Q: The target is a MarR family winged helix-turn-helix transcriptional regulator from Rhodobacterales.

Target sequence: MRNDAPILLSELSQCANANLRRTMRAVGRHYDQALKPSGLKATQFTLLAVLANKPEMPVTQLAEVMGMDRTTLTRNLGPLQRSGWIENGREEDERVRLISLSEAGFEKVEQAVPMWRAAQARVVDALGVPGVAELNEVLAALSLSAEQ

Starting minibinder: RRRPLTPEQRAEYRAEGERFARFLEKVVRQNPNVSPDKLRRLILQQLVMKSAFVPDPGIAESMQELFLEVYEEQGDDPRVLEALRAAVREIFAP

This is the structural model for those sequences.
Amino acid sequence: MRNDAPILLSELSQCANANLRRTMRAVGRHYDQALKPSGLKATQFTLLAVLANKPEMPVTQLAEVMGMDRTTLTRNLGPLQRSGWIENGREEDERVRLISLSEAGFEKVEQAVPMWRAAQARVVDALGVPGVAELNEVLAALSLSAEQ
Amino acid sequence: RRRPLTPEQRAEYRAEGERFARFLEKVVRQNPNVSPDKLRRLILQQLVMKSAFVPDPGIAESMQELFLEVYEEQGDDPRVLEALRAAVREIFAP
């Protein structure tokens, strides 16, 4: 290892991107494991849960809520549609694609909620209820700053 | 549409709404040049995600309305108020 390395390991340890990606992998595995009996990945559960709260949602609004570009969202919706959990809704405007949760989709969310709660409970045990709220607020603020 | 909150739900969601109000004011202080559209987008995301685990859309709408009511009662920043109104209006729009 060179004595004049272009970046010190102590400085690199503060990289927001590296830390977020490491955390995302570990936390993602935790939720995915908890949800495994439902057949859902964590991202799929979140998509379906959001749709359970609005009967029909414009695809553009869903992308905005999920922080995904349109292409990424479309790739995530494909498997859910093929499984019969989401449907194309009636269009209010020819330029607006609506997505809704099917009856089977509602049932899948209901089946999965207790599994998600078990995963969530372990995070709450680690951070406390105020700690989870603070984490999510910091993450939201960071996302806003990055998009400016 | 909206459904009444139980007293327990109302108390819980009011406390969360008060925390959310303080968070939004902090965001604006730390980002004084944030555009109204970006602030509205943040609020929309937060409102939808906070209600995602409420299986009844009518209760979810009541929670979102309560968050607006809390800010109207206690909030100090007109930019936050306008963005919050816009986000709630967007969620309730067909």

A: All structures and binding outcomes here are computed predictions, not measurements.

Q: The first trial is R41L+P57G+I91E. Binder Arg41 forms a salt bridge with target Glu64, Pro57 rests on target Asn53, and Ile91's backbone hydrogen-bonds to target Lys54. Is this an upgrade over the start, our reference?

A: No, it's a predicted downgrade, with no reliable bound structure. Losing the salt bridge or loosening a helix with glycine could contribute, but the substitutions can't be separated.

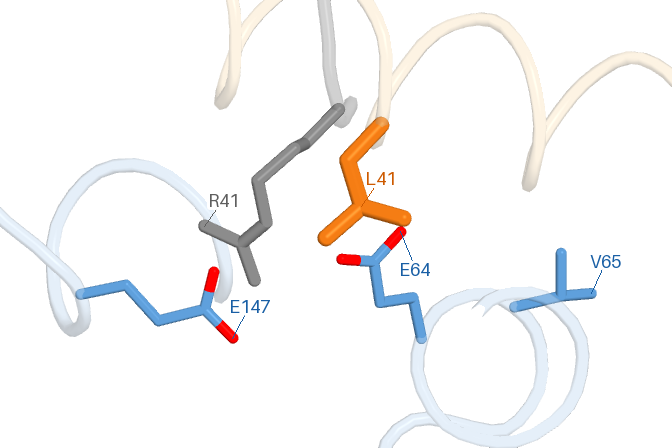
R41L near target Glu64, Val65 and Glu147, with the old side chain gray, the new orange and target residues blue. In every panel, a dashed line is a polar contact in that particular model; the discussion ignores those that don't recur across predictions.

Q: Binder Phe23 lies against target Glu137, while Asn31 grazes target Leu144 and Leu44 grazes target Val65. Is F23T+N31V+L44R likely to hurt the interaction?

A: Yes, it's predicted to hurt, and the binder's placement becomes uncertain. Trading two hydrophobic side chains for polar ones may remove useful packing.

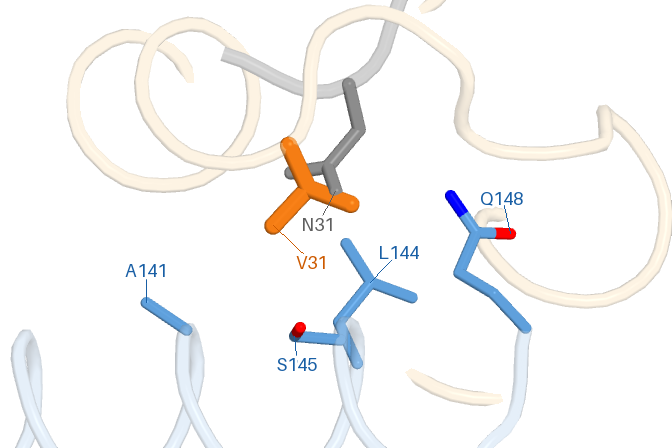
N31V near target Ala141, Leu144, Ser145 and Gln148.

Q: Binder Met49 touches target Thr46 and Val65, and Ser51's backbone hydrogen-bonds to target Asn53. Can I order M49F+S51P without worrying about losing binding?

A: No, predicted binding drops, and no clear pose emerges. A rigid ring may fit poorly where methionine bends, or proline may distort the binder's second helix.

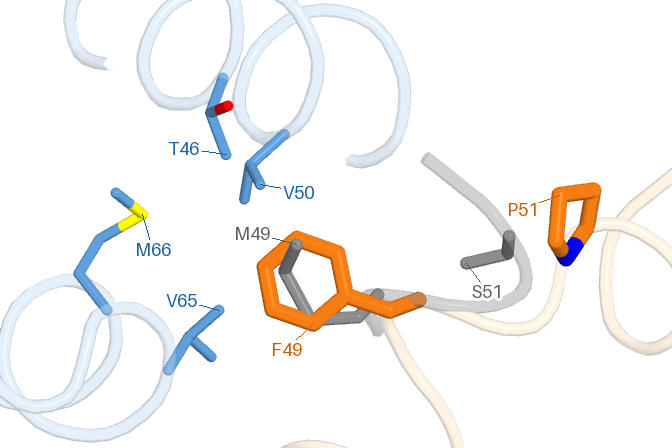
M49F+S51P near target Thr46, Val50, Val65 and Met66.

Q: In that helix, Gln45 sits against target Val65 and hydrogen-bonds to its backbone. Is Q45F a weaker or stronger partner?

A: Much weaker, the prediction suggests, with no dependable pose. Phenylalanine's side chain cannot make that hydrogen bond, and its bulk may crowd the target's backbone.

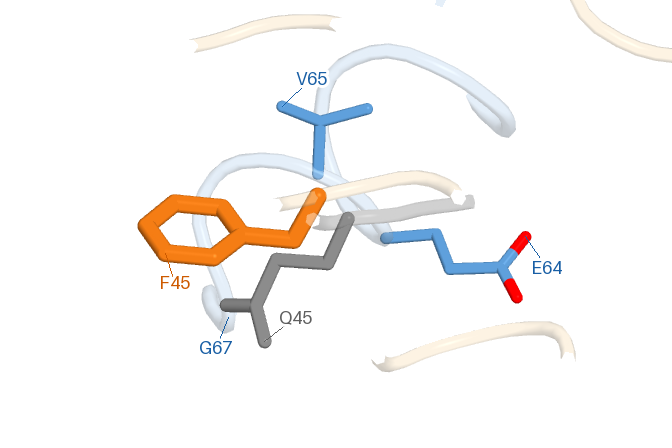
Q45F near target Glu64, Val65 and Gly67.

Q: Binder Leu44 only brushes target Gln61, Glu64 and Val65. Is L44K an upgrade?

A: No, it's a computed downgrade, and the new contacts are uncertain. Despite the nearby glutamate, this spot seems to prefer a nonpolar surface to a positive charge.

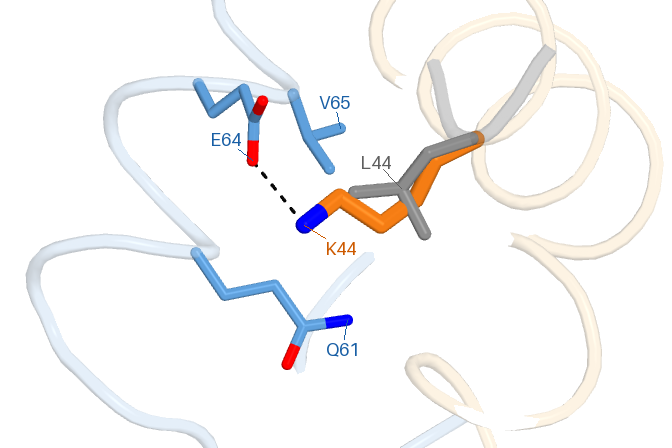
L44K near target Gln61, Glu64 and Val65.

Q: Binder Arg40 also makes a salt bridge with target Glu64. Is R40Y likely to hurt?

A: Yes, modelled binding suffers, leaving no trustworthy pose. Neutral tyrosine cannot preserve the charge pair, which probably explains the loss.

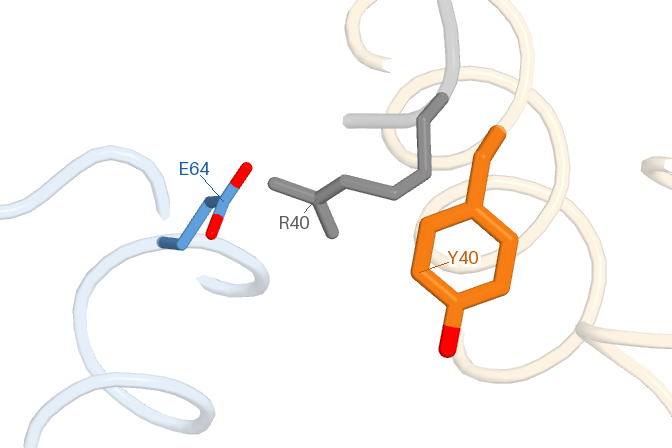
R40Y near target Glu64.

Q: Pro55, in a binder loop, has no consistent target contact. Can I order P55R without losing binding?

A: Yes, binding is predicted to improve. Arg55 lies against target Phe106 and forms a salt bridge with Glu110, so its long, charged side chain seems to suit this aromatic and acidic patch. Elsewhere, binder Lys26 pairs with target Glu137, though binder Ala52 loses contacts. This becomes the reference.

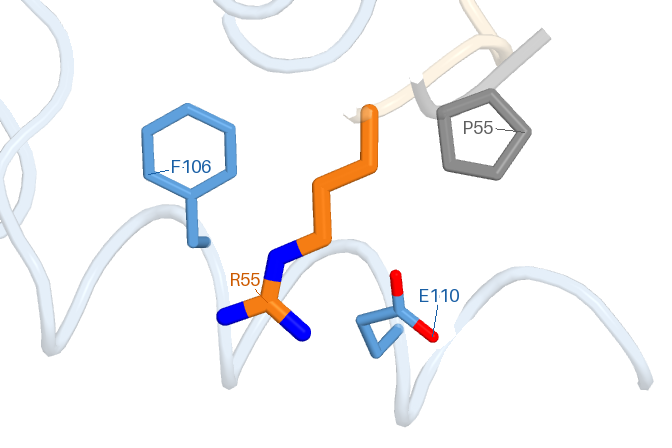
P55R near target Phe106 and Glu110.

Q: Binder Val34, in a loop, touches target Leu144, and Gln45 still meets target Val65. Is V34W+Q45E a weaker or stronger partner?

A: Far weaker in the prediction, with no settled placement. Tryptophan may be too large, or glutamate may be repelled by target Glu64.

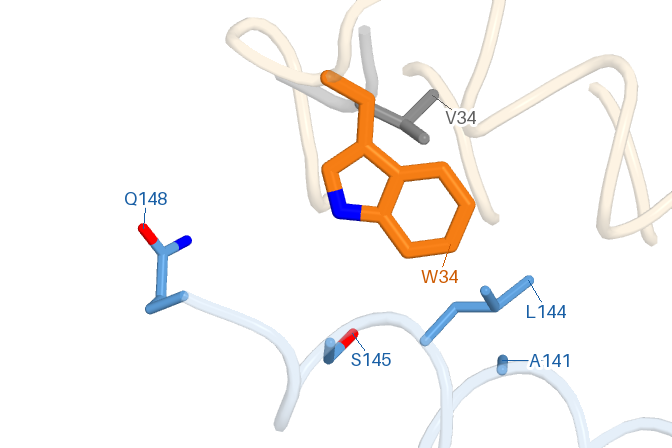
V34W near target Ala141, Leu144, Ser145 and Gln148.

Q: Val27, in the binder's first helix, contacts target Ala141. Binder Lys38 touches target Glu147 and Gln148, hydrogen-bonding to the former's backbone. Is V27L+K38A an upgrade?

A: Yes, it's a predicted upgrade, and both substitutions carry forward. Leu27 reaches target Leu144 as well as Ala141, while Ala38 only skims Leu144. The added hydrophobic packing may outweigh the lost hydrogen bond, though neither substitution is tested alone.

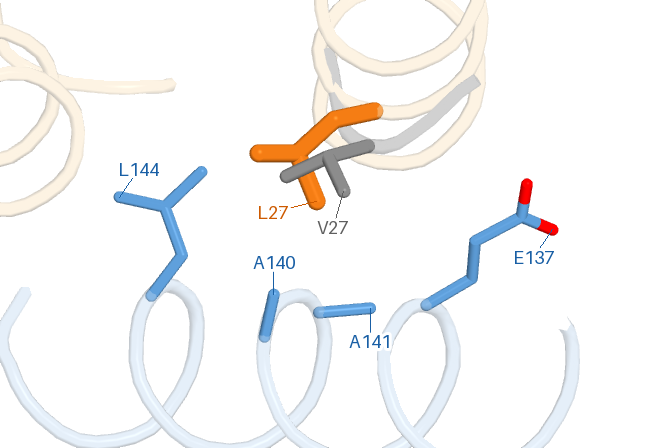
V27L near target Glu137, Ala140, Ala141 and Leu144.

Q: Binder Asn31 now rests on target Leu144, and Leu44 on target Glu64 and Val65. Is N31W+L44H likely to hurt?

A: Yes, predicted binding falls sharply. Trp31 meets target Ser145, while His44 touches target Gln61 and hydrogen-bonds to Glu64. Both trade a hydrophobic partner for a polar one, which may be costly, and binder Lys26, Val48 and Arg55 lose contacts too.

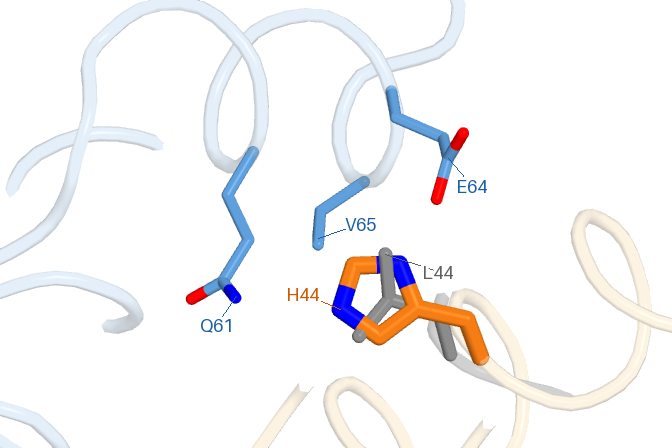
L44H near target Gln61, Glu64 and Val65.

Q: Binder Glu16 has no lasting target contact, Leu44 lies on target Glu64 and Val65, and Ala60 grazes target Asn53. Can I order E16I+L44F+A60L without losing binding?

A: Yes, computed binding improves, making this the reference. Phe44 covers target Gln61 and Val65, while Ile16 and Leu60 add no contacts. Binder Arg19 replaces Lys26 in pairing with target Glu137, and binder Glu90 hydrogen-bonds to target Gln61. The ring's broad nonpolar face may help, but the gain belongs to the set.

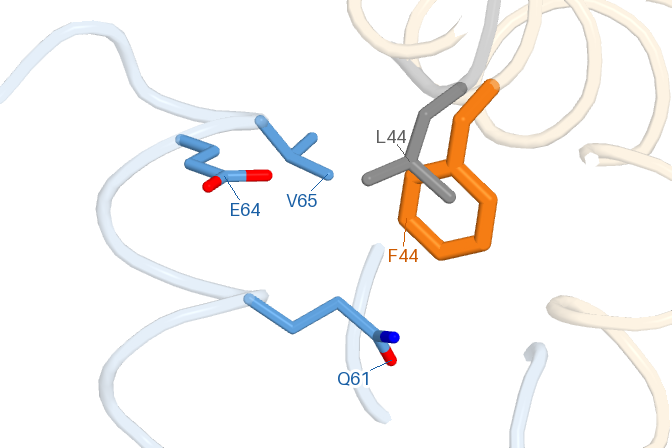
L44F near target Gln61, Glu64 and Val65.

Q: Binder Arg19 and Arg55 pair with target Glu137 and Glu110 respectively, and Ser51 hydrogen-bonds to target Asn53 through backbone and side chain. Is R19I+S51L+R55N a weaker or stronger partner?

A: Much weaker, as modelled, and its position is unresolved. Removing two positive charges and a hydroxyl plausibly loosens three separate attachment points.

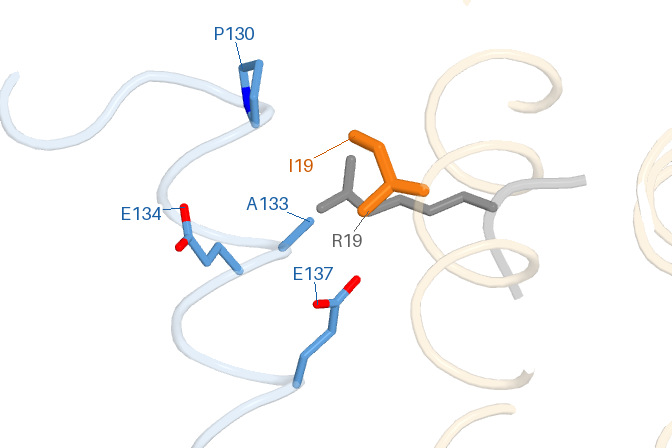
R19I near target Pro130, Ala133, Glu134 and Glu137.

Q: Binder Asn31 now just brushes target Ser145 and Gln148. At the binder's tail, Ala93's backbone hydrogen-bonds to target Lys54, which Pro94 grazes. Is N31H+A93Q+P94R an upgrade?

A: No, it's predicted to be a sideways move, so the reference stays. His31 hydrogen-bonds to target Ser145, and Gln93 keeps the backbone bond. Arg94 pairs with target Glu56 but sits near target Arg90, so attraction and repulsion may cancel.

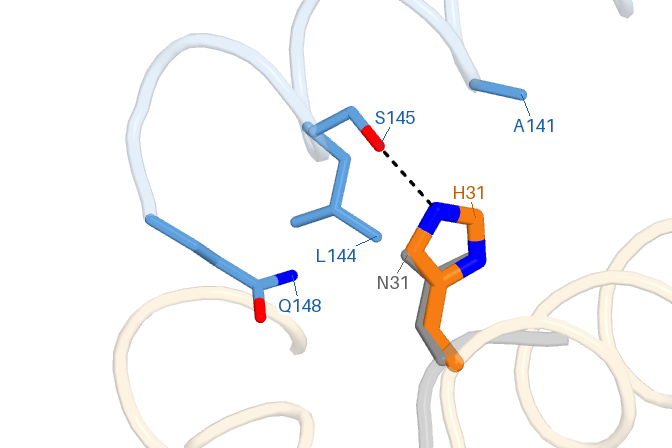
N31H near target Ala141, Leu144, Ser145 and Gln148.

Q: Binder Met49 now lightly touches target Thr46, Val50 and Val65, Ala52 skims target Asn53, and Ala93 bonds to target Lys54. Is M49Q+A52G+A93V likely to hurt?

A: Yes, it's expected to hurt badly. Gln49 meets target Asn136 instead, Gly52 and Val93 have no stable contacts, and binder Ser51 loses its bonds to Asn53. The binder appears to shift, so even lightly touching residues may help seat it.

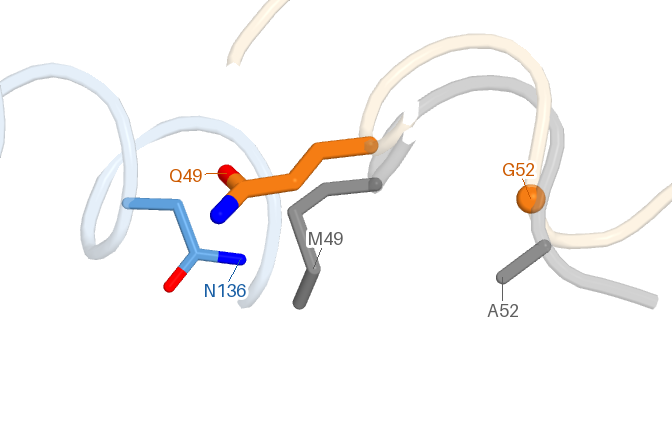
M49Q+A52G near target Asn136, with the old binder laid onto the new pose.

Q: Binder Arg19 lies along target Ala133 and pairs with Glu137, while Ser51 bonds to target Asn53. Can I order R19S+S51L without losing binding?

A: No, predicted binding drops steeply. Ser19 hardly reaches Glu137, and Leu51 only grazes Asn53. Losing these polar links seems costly even with binder Arg55 retained, though which matters more is unknown.

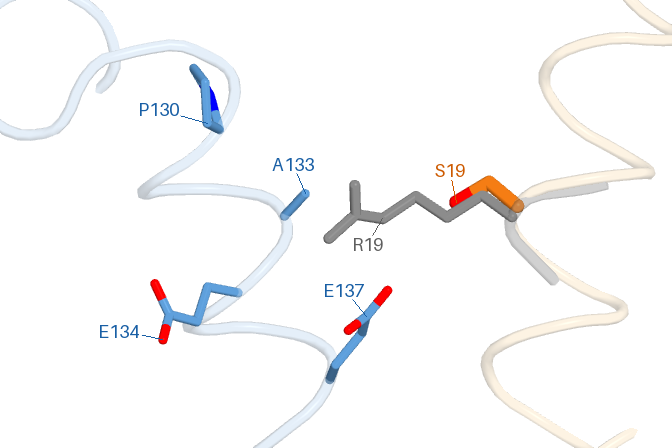
R19S near target Pro130, Ala133, Glu134 and Glu137.

Q: Binder Leu42 nestles against target Ala140 and Leu144, Gln46 brushes target Ala140, and Ile91's backbone bonds to target Lys54. Is L42A+Q46H+I91Y a weaker or stronger partner?

A: Far weaker, by prediction. All three new residues make only glancing contact, and binder Arg19 loses its salt bridge, although Lys26 regains one. Alanine may leave the hydrophobic patch underfilled, and tyrosine may displace the backbone from Lys54.

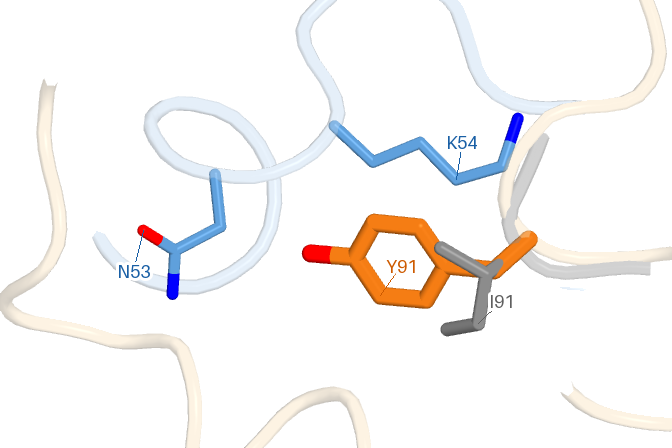
I91Y near target Asn53 and Lys54.

Q: Phe53, in a binder loop, sits against target Phe45, Ala49 and Val113. Is F53M an upgrade?

A: No, it's a sideways move in the prediction and isn't kept. Met53 touches target Ala49, Phe106, Val109 and Glu110, and its backbone hydrogen-bonds to Ala49's. These gains may offset losing the ring's contacts and binder Arg55's salt bridge.

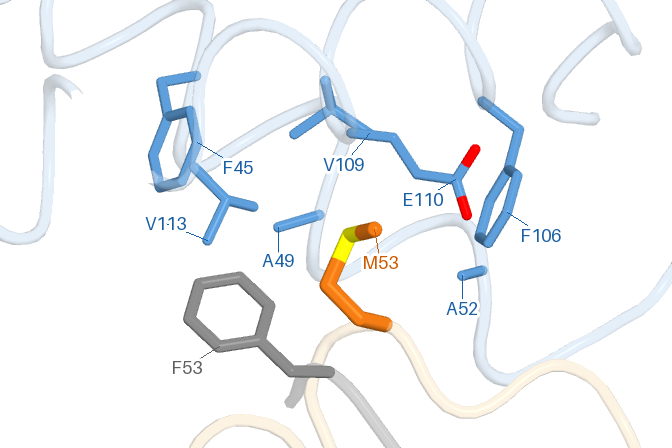
F53M near target Phe45, Ala49, Phe106, Val109, Glu110 and Val113.

Q: Which design is best overall?

A: The one carrying E16I+V27L+K38A+L44F+P55R+A60L. It has a confidently modelled interface and is predicted to bind far better than the start.

Final sequence: RRRPLTPEQRAEYRAIGERFARFLEKLVRQNPNVSPDALRRLIFQQLVMKSAFVRDPGILESMQELFLEVYEEQGDDPRVLEALRAAVREIFAP

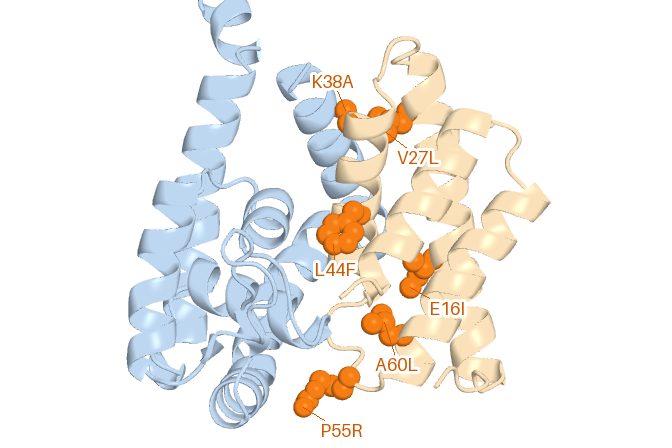
The final complex, with the target pale blue, the binder pale orange and substituted side chains as orange spheres.

Q: What does this target want from a binder?

A: The predictions favor hydrophobic side chains on three patches. Binder Leu27, Val34 and Leu42 cover the area around target Leu144. Binder Phe44 and Val48, alongside Gln45, surround target Val65. Binder Phe53 sits by target Ala49, where methionine does about as well.

Around these, they favor arginines at binder positions 19 and 55, facing target Glu137 and Glu110, and a small hydrogen-bonding residue at 51 for target Asn53. The binder's backbone at 91 and 93 holds target Lys54. Only Arg55's benefit is isolated; the other gains come in groups.

Single substitutions argue against tyrosine at binder position 40, lysine at 44 and phenylalanine at 45. Less directly, the combinations caution against shrinking Leu42, enlarging Val34, or removing Arg19 and Ser51 together. An added hydrogen bond or salt bridge does not always improve predicted binding, particularly when it costs packing or brings like charges close.